A phenylalanine, set on a strand with leucine, valine, aspartate and glutamine nearby, marks this site on a DUF3006 family protein from Natronomonas. The binder was an antibody Fv. All structures and effects described here were computed, and none was confirmed by experiment.

Target sequence: MTLLSGSAVAADAGDTAVVDQVGEEYALIFVEEGGQQEGRLVETTELPEEGRHANAVLREVDGEWTYDEAETERRYEAAQSRFDELSEDL

Starting Fv: VH: QVQLQESGPGLVKPSQTLSLSCTVSGGSIISSNFSWSWIRQYPGKGLEWIGYINPNGRTIYNPSLKSRITISQHTSENQFSLKLNSVTVADTAVYYCARQLFLYSLSEDDNIWGQGTMVTVSS VL: QSVLTQPPSASGSPGQSVTISCTGTSSDVEEYGYISWYQHHPGKAPKLIISEDSSRLSGVPDRFSGSKSGNTASLTVSGLQAEDEAEYYCSSLARSGLLVFGGGTKLTVL

Computed backbone of the complex, before any changes:
Amino acid sequence: MTLLSGSAVAADAGDTAVVDQVGEEYALIFVEEGGQQEGRLVETTELPEEGRHANAVLREVDGEWTYDEAETERRYEAAQSRFDELSEDL
Amino acid sequence: QVQLQESGPGLVKPSQTLSLSCTVSGGSIISSNFSWSWIRQYPGKGLEWIGYINPNGRTIYNPSLKSRITISQHTSENQFSLKLNSVTVADTAVYYCARQLFLYSLSEDDNIWGQGTMVTVSS
Amino acid sequence: QSVLTQPPSASGSPGQSVTISCTGTSSDVEEYGYISWYQHHPGKAPKLIISEDSSRLSGVPDRFSGSKSGNTASLTVSGLQAEDEAEYYCSSLARSGLLVFGGGTKLTVL
């Protein structure tokens, strides 16, 4: 886990996941571990309410998924910058 | 209005690499919530899923083919591709590309397939 | 190996109903999410007709219906018409995120 400016938290690493699709009963997430990624179908209620949307970043803490708002925003901003660059190159 | 079209050689020799492209029109391959899939159908048999790639480049492959598959995005051309290494006659099939949602679909536009391209593996 | 088992063929006369089954089986305990159904006329692209076990996609006639009970999903085609003659596949997303298709059922309208 990388500390960002102002953070004092040094969390022990659980898995990181990114939400791909969210349905009423099931969600598809991609679990990132050791440079690999694997898909996993989970019940939507296993996800924190704040992370029930595409591209939400989740952290596993004590067997539960928690929403990582800062990383979600960071990845969204990075993806938007890449999209803007691709659109300009057209 | 999204349309998908497969392209690539119709004939490939055994032991070579099969390379196919899927050109997407009317929508972006980096759209949220869609998976971009390759599926094939053997002559006289059923559909077999090959793999999919999501907009962030994440892939999931059919385990029986995983060692031979690469699915890639080519965002400047609005295409995604399949490479299947070391082909044999058993890889002769119609190959489809598709845009899919897996957990819900409300209309035909949420799950769109190309018309398919026949690939024959023969010496 | 994830397996969705369908009968290889089914048939009915015009105006009748036919039900096609799709049963999940696995040597490992593997749960499937929703079952989808595809209609495939040879020479055309496969078309999704049912999603989320029973939800008919927009533009699909209401004589197509899907249901699921336990580990078996069913597609029922009522009021059979000649154009319903096609191959039908069930499909699901396994717990591992792998997409699985059933073996397909060739529906013949007599």

Residues are numbered sequentially along each chain, without an antibody numbering scheme. Each variant was built from the incumbent, the best design so far, and replaced it only if predicted to bind better.

## Variant 1

Heavy Y52I/light R95K was predicted to be a far weaker binder than the starting design. In CDR-H2, heavy Y52 had grazed target L28 and F30, while light R95 in CDR-L3 had made a backbone-to-backbone hydrogen bond with target L41. Lysine could in principle keep that bond, but no reliable pose emerged to explain the loss.

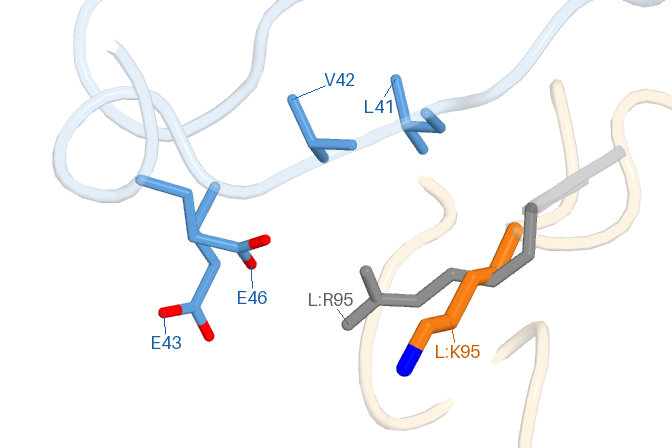
Light R95K overlaid on the earlier pose near target L41, with the old side chain gray, the new one orange and target residues blue. In every panel, a dashed line is a polar contact in that particular model; some don't hold up in repeat predictions, and the text doesn't count them.

## Variant 2

With heavy N33V/N54F and light R95I, the binder was expected to hold the target far more loosely. Heavy N54 had hydrogen-bonded to target D20, which a phenylalanine side chain cannot do, and heavy N33 had brushed target Q21 and A54. The complex could not be modelled confidently, leaving the cause uncertain.

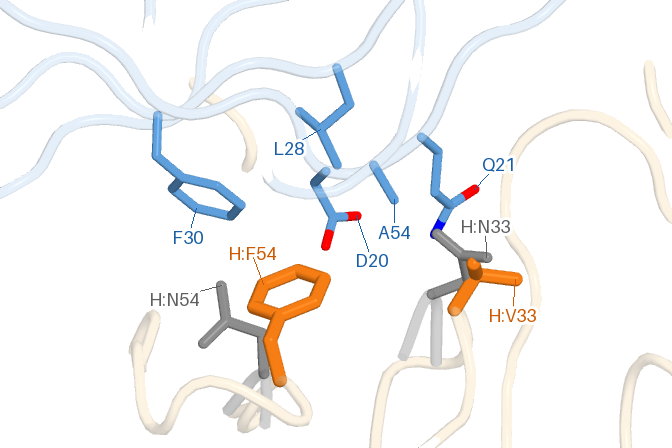
Heavy N54F/N33V near target D20, Q21 and A54.

## Variant 3

Heavy Y52W with light S96L/G97Y compromised predicted binding. Light L96 packed against target E38, and light Y97 reached target L28, F30 and G39 and hydrogen-bonded to D20. Heavy W52, however, found no stable contact. The added contacts in CDR-L3 did not account for the decline.

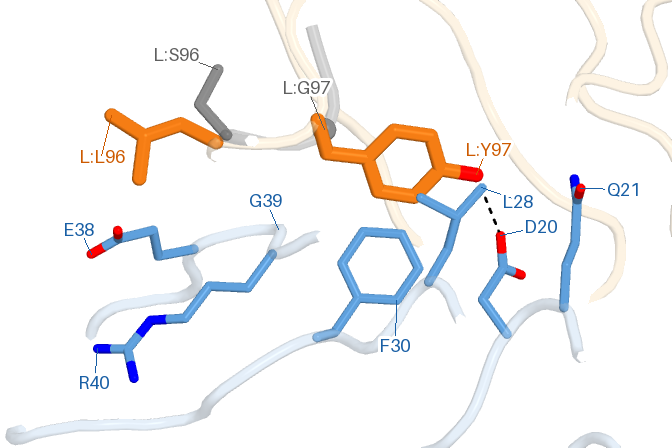
Light G97Y/S96L near target D20, L28, F30 and E38.

## Variant 4

Heavy N54G/Y104F with light G97L gave a much weaker predicted binder, with no dependable pose. The variant removed the amide that bonded to target D20 and a hydroxyl near target V22 and G23. It also put a side chain where glycine had lain beside target L28 and G39, possibly crowding them.

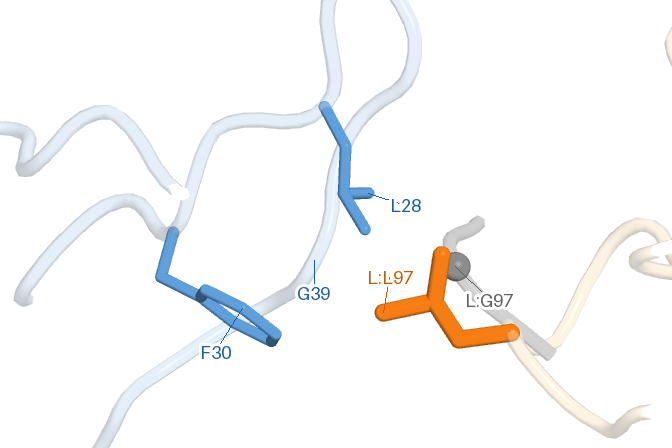
Light G97L beside target L28, F30 and G39.

## Variant 5

Once heavy L103N/Y104F and light R95N were introduced, modelled binding became far looser and the pose uncertain. Heavy L103 in CDR-H3 had packed against target Q21, Y26, A27 and L28. A polar amide plausibly suited this largely nonpolar patch poorly, although its effect was not isolated.

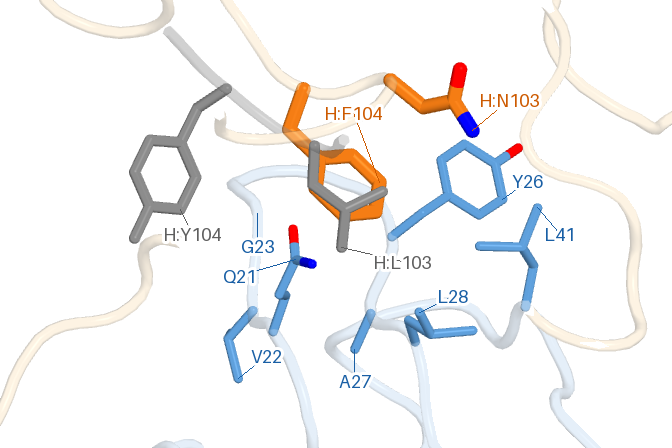
Heavy L103N/Y104F near target Q21, V22, Y26 and L28.

## Variant 6

Heavy I60W/light A94L improved predicted binding and became the incumbent. Where isoleucine had packed only on target F30, the broad indole also covered Q37, E38 and G39. Light L94, like the alanine, hardly touched target L41. Elsewhere, heavy Y52 gained packing and a hydrogen bond with target D20, and heavy F102 packed on target Q21, so the benefit may have been distributed.

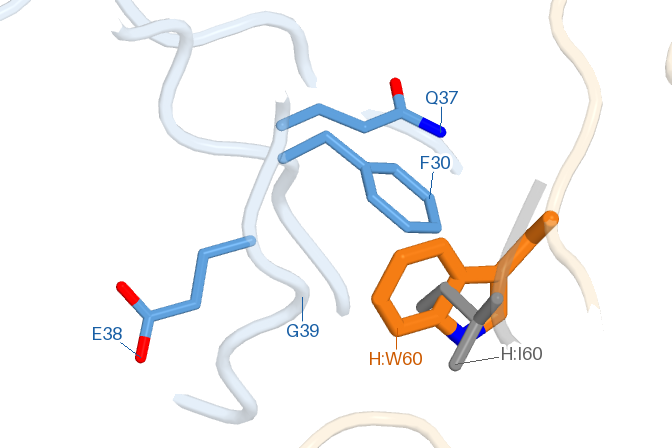
Heavy I60W against target F30, Q37, E38 and G39.

## Variant 7

Heavy R58K/L103N with light E31N was computed to be far weaker and could not be placed reliably. Heavy R58 had packed on target V18, F30 and Q37, hydrogen-bonded to Q37 and formed a salt bridge with E32. Lysine kept the charge but lacked the flat guanidinium group. Asparagine again replaced the nonpolar heavy L103, while light E31 had no steady contact to lose.

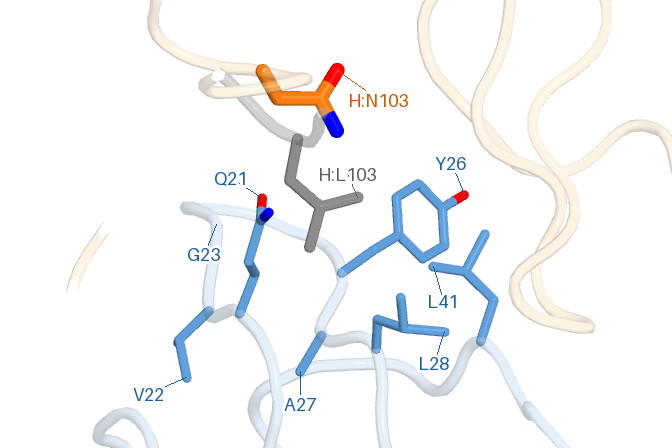
Heavy L103N overlaid on the earlier pose near target Q21, Y26 and L28.

## Variant 8

With heavy F102L/L103V and light S96N, the binder was predicted to grip more tightly, and this variant became the incumbent. Heavy L102 kept the backbone hydrogen bond to target Q21 while giving up the ring's packing. Heavy V103 covered less than leucine, packing on target Q21 and L28, but added a backbone hydrogen bond to Q21. Light N96 remained peripheral. Smaller side chains may have let CDR-H3 settle better around the glutamine.

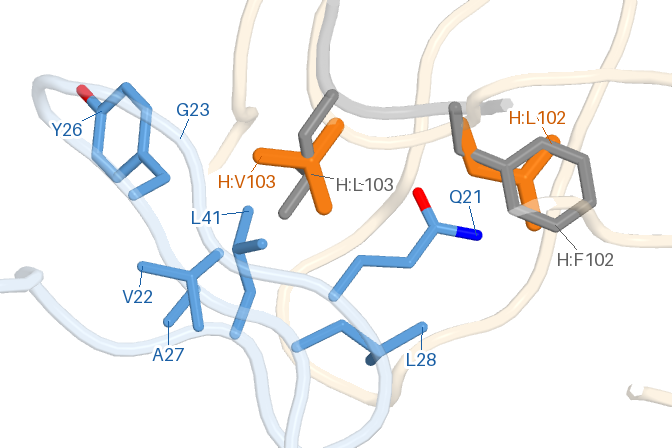
Heavy L103V/F102L near target Q21, Y26 and L28.

## Variant 9

Heavy L102E/light Y32R severely compromised predicted binding and left no trustworthy pose. One new charge fell at the position that bonded to target Q21, and the other replaced a ring skimming target Y26. Stripping water from either could have been costly.

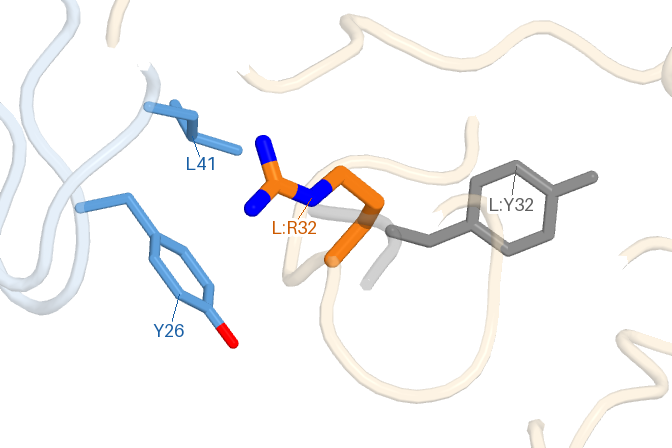
Light Y32R overlaid on the earlier pose near target Y26 and L41.

## Variant 10

Light Y34H/G97Y was by far the weaker binder in the prediction. In CDR-L1, light H34 kept the hydrogen bond to target E25 and the packing on Y26, but stopped packing on E25. Light Y97 again lay against target L28, F30 and G39. These modest changes did not explain so large a loss.

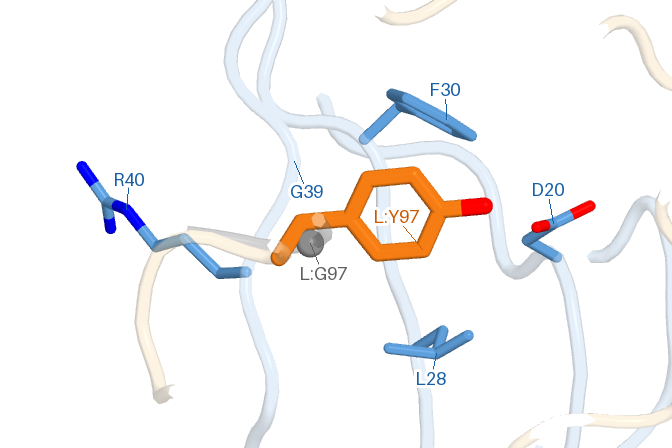
Light G97Y beside target L28, F30 and G39.

## Variant 11

With heavy V103F/light G97W, the expected hold on the target was much looser, and no convincing pose was found. Both substitutions put large rings where small residues had approached target L28, suggesting crowding.

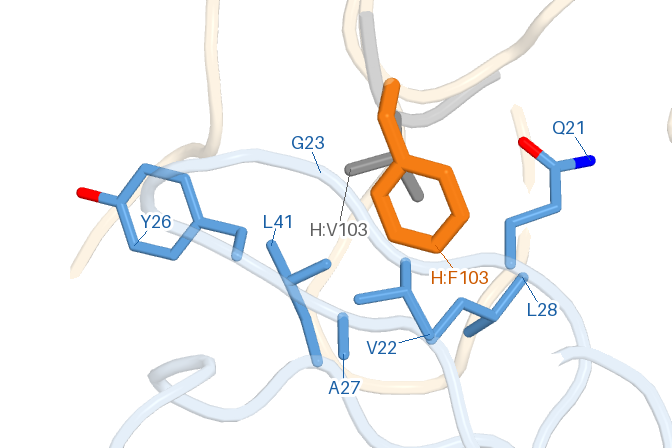
Heavy V103F overlaid on the earlier pose near target Q21 and L28.

## Variant 12

Heavy S35Y/R58P badly impaired computed binding. Heavy Y35 exchanged serine's hydrogen bond to target Q21 for one to D20, and packed on D20 and F30. Proline still touched target F30 and Q37 but lacked arginine's polar contacts. Heavy Y52, N56 and T59 also lost hydrogen bonds, suggesting that CDR-H2 as a whole was disturbed.

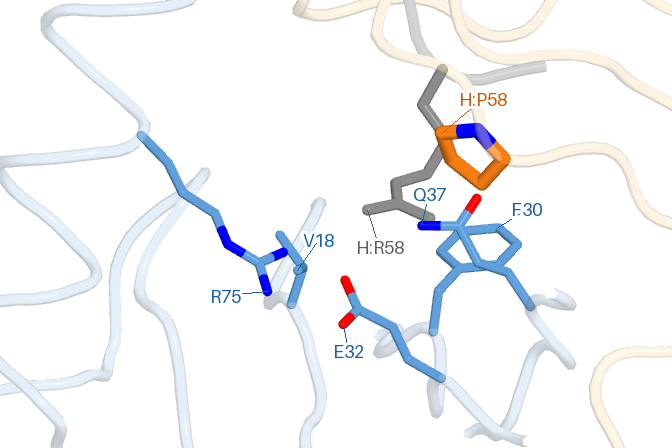
Heavy R58P near target F30, E32 and Q37.

## Variant 13

Heavy S31L/N33D/W60I was predicted to be neither appreciably stronger nor weaker, so the incumbent stayed. Heavy I60 retained target F30 and E38 but released Q37 and G39, and heavy Y52 lost its bond to target D20. Heavy D33 added a backbone hydrogen bond to target Q21, while heavy L31 made no steady contact. Gains and losses may have cancelled.

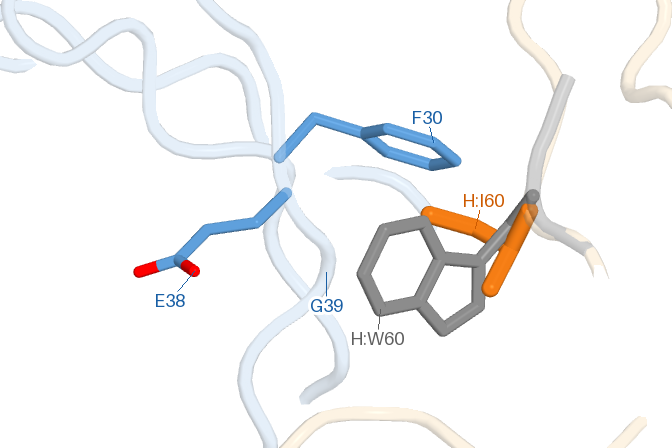
Heavy W60I near target F30, E38 and G39, with the old binder overlaid on the new pose.

## Variant 14

With heavy Y52R/L102F and light G33D, modelled binding was far looser. Heavy R52 formed a salt bridge with target D20, heavy F102 regained packing on target Q21, and light D33 met target L4 and L41, poor partners for a carboxylate. The pose shifted, separating heavy R58 from target F30 and Q37. The salt bridge evidently did not compensate.

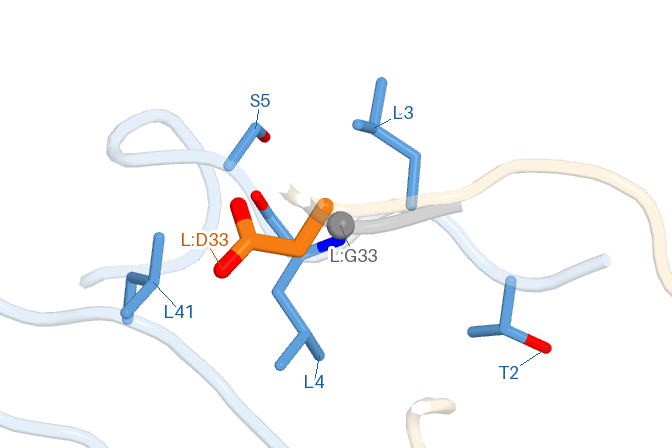
Light G33D near target L4 and L41, with the old binder overlaid on the new pose.

## Variant 15

Heavy R58G with light Y32N/R95F weakened predicted binding. Glycine only skimmed target F30 and Q37 and gave up the salt bridge to E32, a likely cost. Light N32 remained marginal. Light F95 added packing on target Y26 and L41 and kept the backbone bond to L41, which therefore did not require arginine.

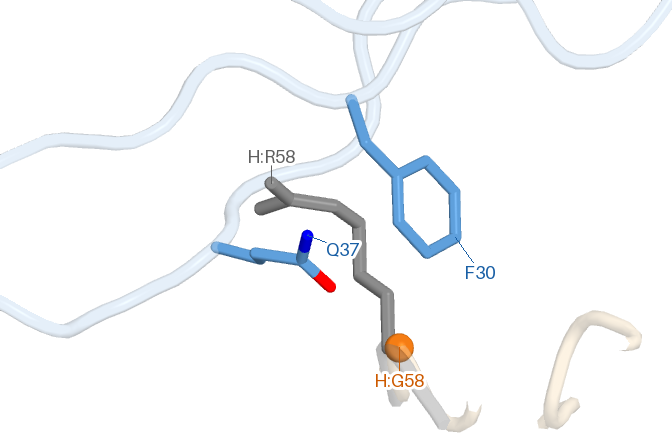
Heavy R58G near target F30 and Q37, with the old binder overlaid on the new pose.

## Variant 16

Heavy W60I/S105E with light L98N was the stronger predicted binder and became the incumbent. The restored heavy I60 packed on target L28 and F30, while neither other new residue made steady contact. The pose shifted: heavy R58 moved its salt bridge from target E32 to D20, heavy Y52 lost its bond to D20, and a backbone bond from heavy F34 to target Q21 replaced that of heavy S35. This rearrangement may explain the gain, since W60I had brought no net benefit with different partners in variant 13.

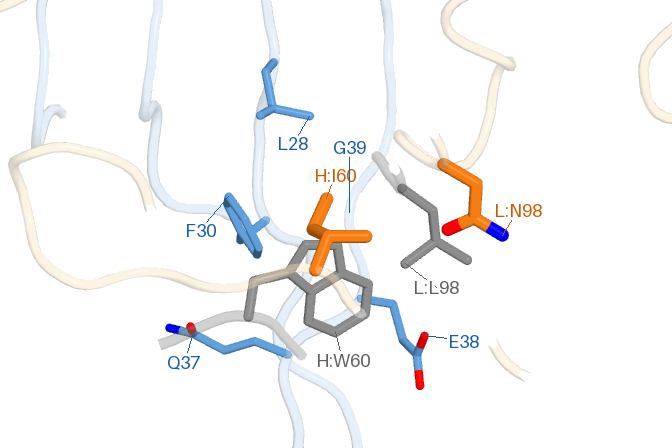
Heavy W60I/light L98N with target L28, F30, Q37 and G39.

## Variant 17

With heavy Y52I/Y104F and light Y34L, the binder was expected to bind more loosely. Heavy F104 lost tyrosine's hydrogen bond to the target V22 backbone, and light L34 lost the bond to target E25, although both still packed. Heavy I52 made no steady contact, and heavy R58 lost packing on target D20 and a bond to N55. The missing hydroxyls plausibly contributed.

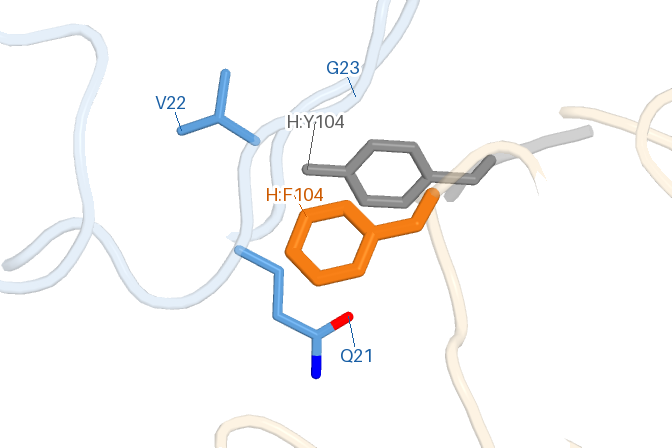
Heavy Y104F near target Q21, V22 and G23.

## What the target favored

Variant 16 was the best design, with a confidently modelled interface and far better predicted binding than the start. It carried heavy F102L/L103V/S105E and light A94L/S96N/L98N.

Final Fv: VH: QVQLQESGPGLVKPSQTLSLSCTVSGGSIISSNFSWSWIRQYPGKGLEWIGYINPNGRTIYNPSLKSRITISQHTSENQFSLKLNSVTVADTAVYYCARQLLVYELSEDDNIWGQGTMVTVSS VL: QSVLTQPPSASGSPGQSVTISCTGTSSDVEEYGYISWYQHHPGKAPKLIISEDSSRLSGVPDRFSGSKSGNTASLTVSGLQAEDEAEYYCSSLLRNGNLVFGGGTKLTVL

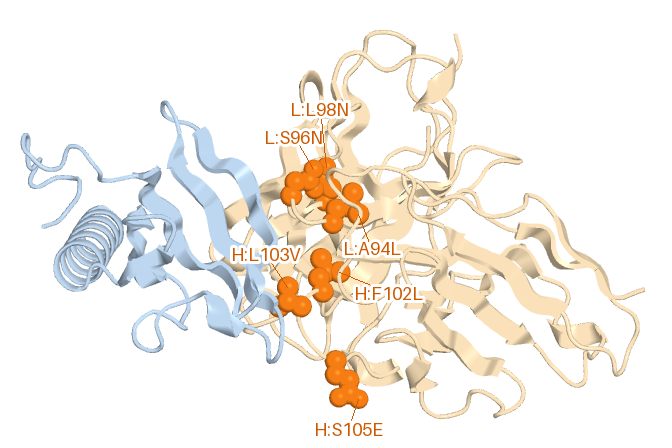
The final complex, with the target pale blue, the binder pale orange and side chains that differ from the start as orange spheres.

The predictions favored polar partners around target D20 and N55, supplied by heavy N54, N56 and R58, with the arginine also lying across target V18 and F30. Target L28 and F30 suited a hydrophobic residue at heavy 60. Target Q21 was held by the heavy F34 backbone and a compact, nonpolar heavy V103. Tyrosines at heavy 104 and light 34 combined packing with hydrogen bonds to target V22 and E25, respectively, while light L93 and the light R95 backbone secured target L41.

The predictions disfavored variants that enlarged light G97, placed asparagine or phenylalanine at heavy 103, or replaced heavy Y52, N54, R58 or Y104, or light Y34 or R95. Because substitutions always came in groups, these preferences remain inferences about combinations.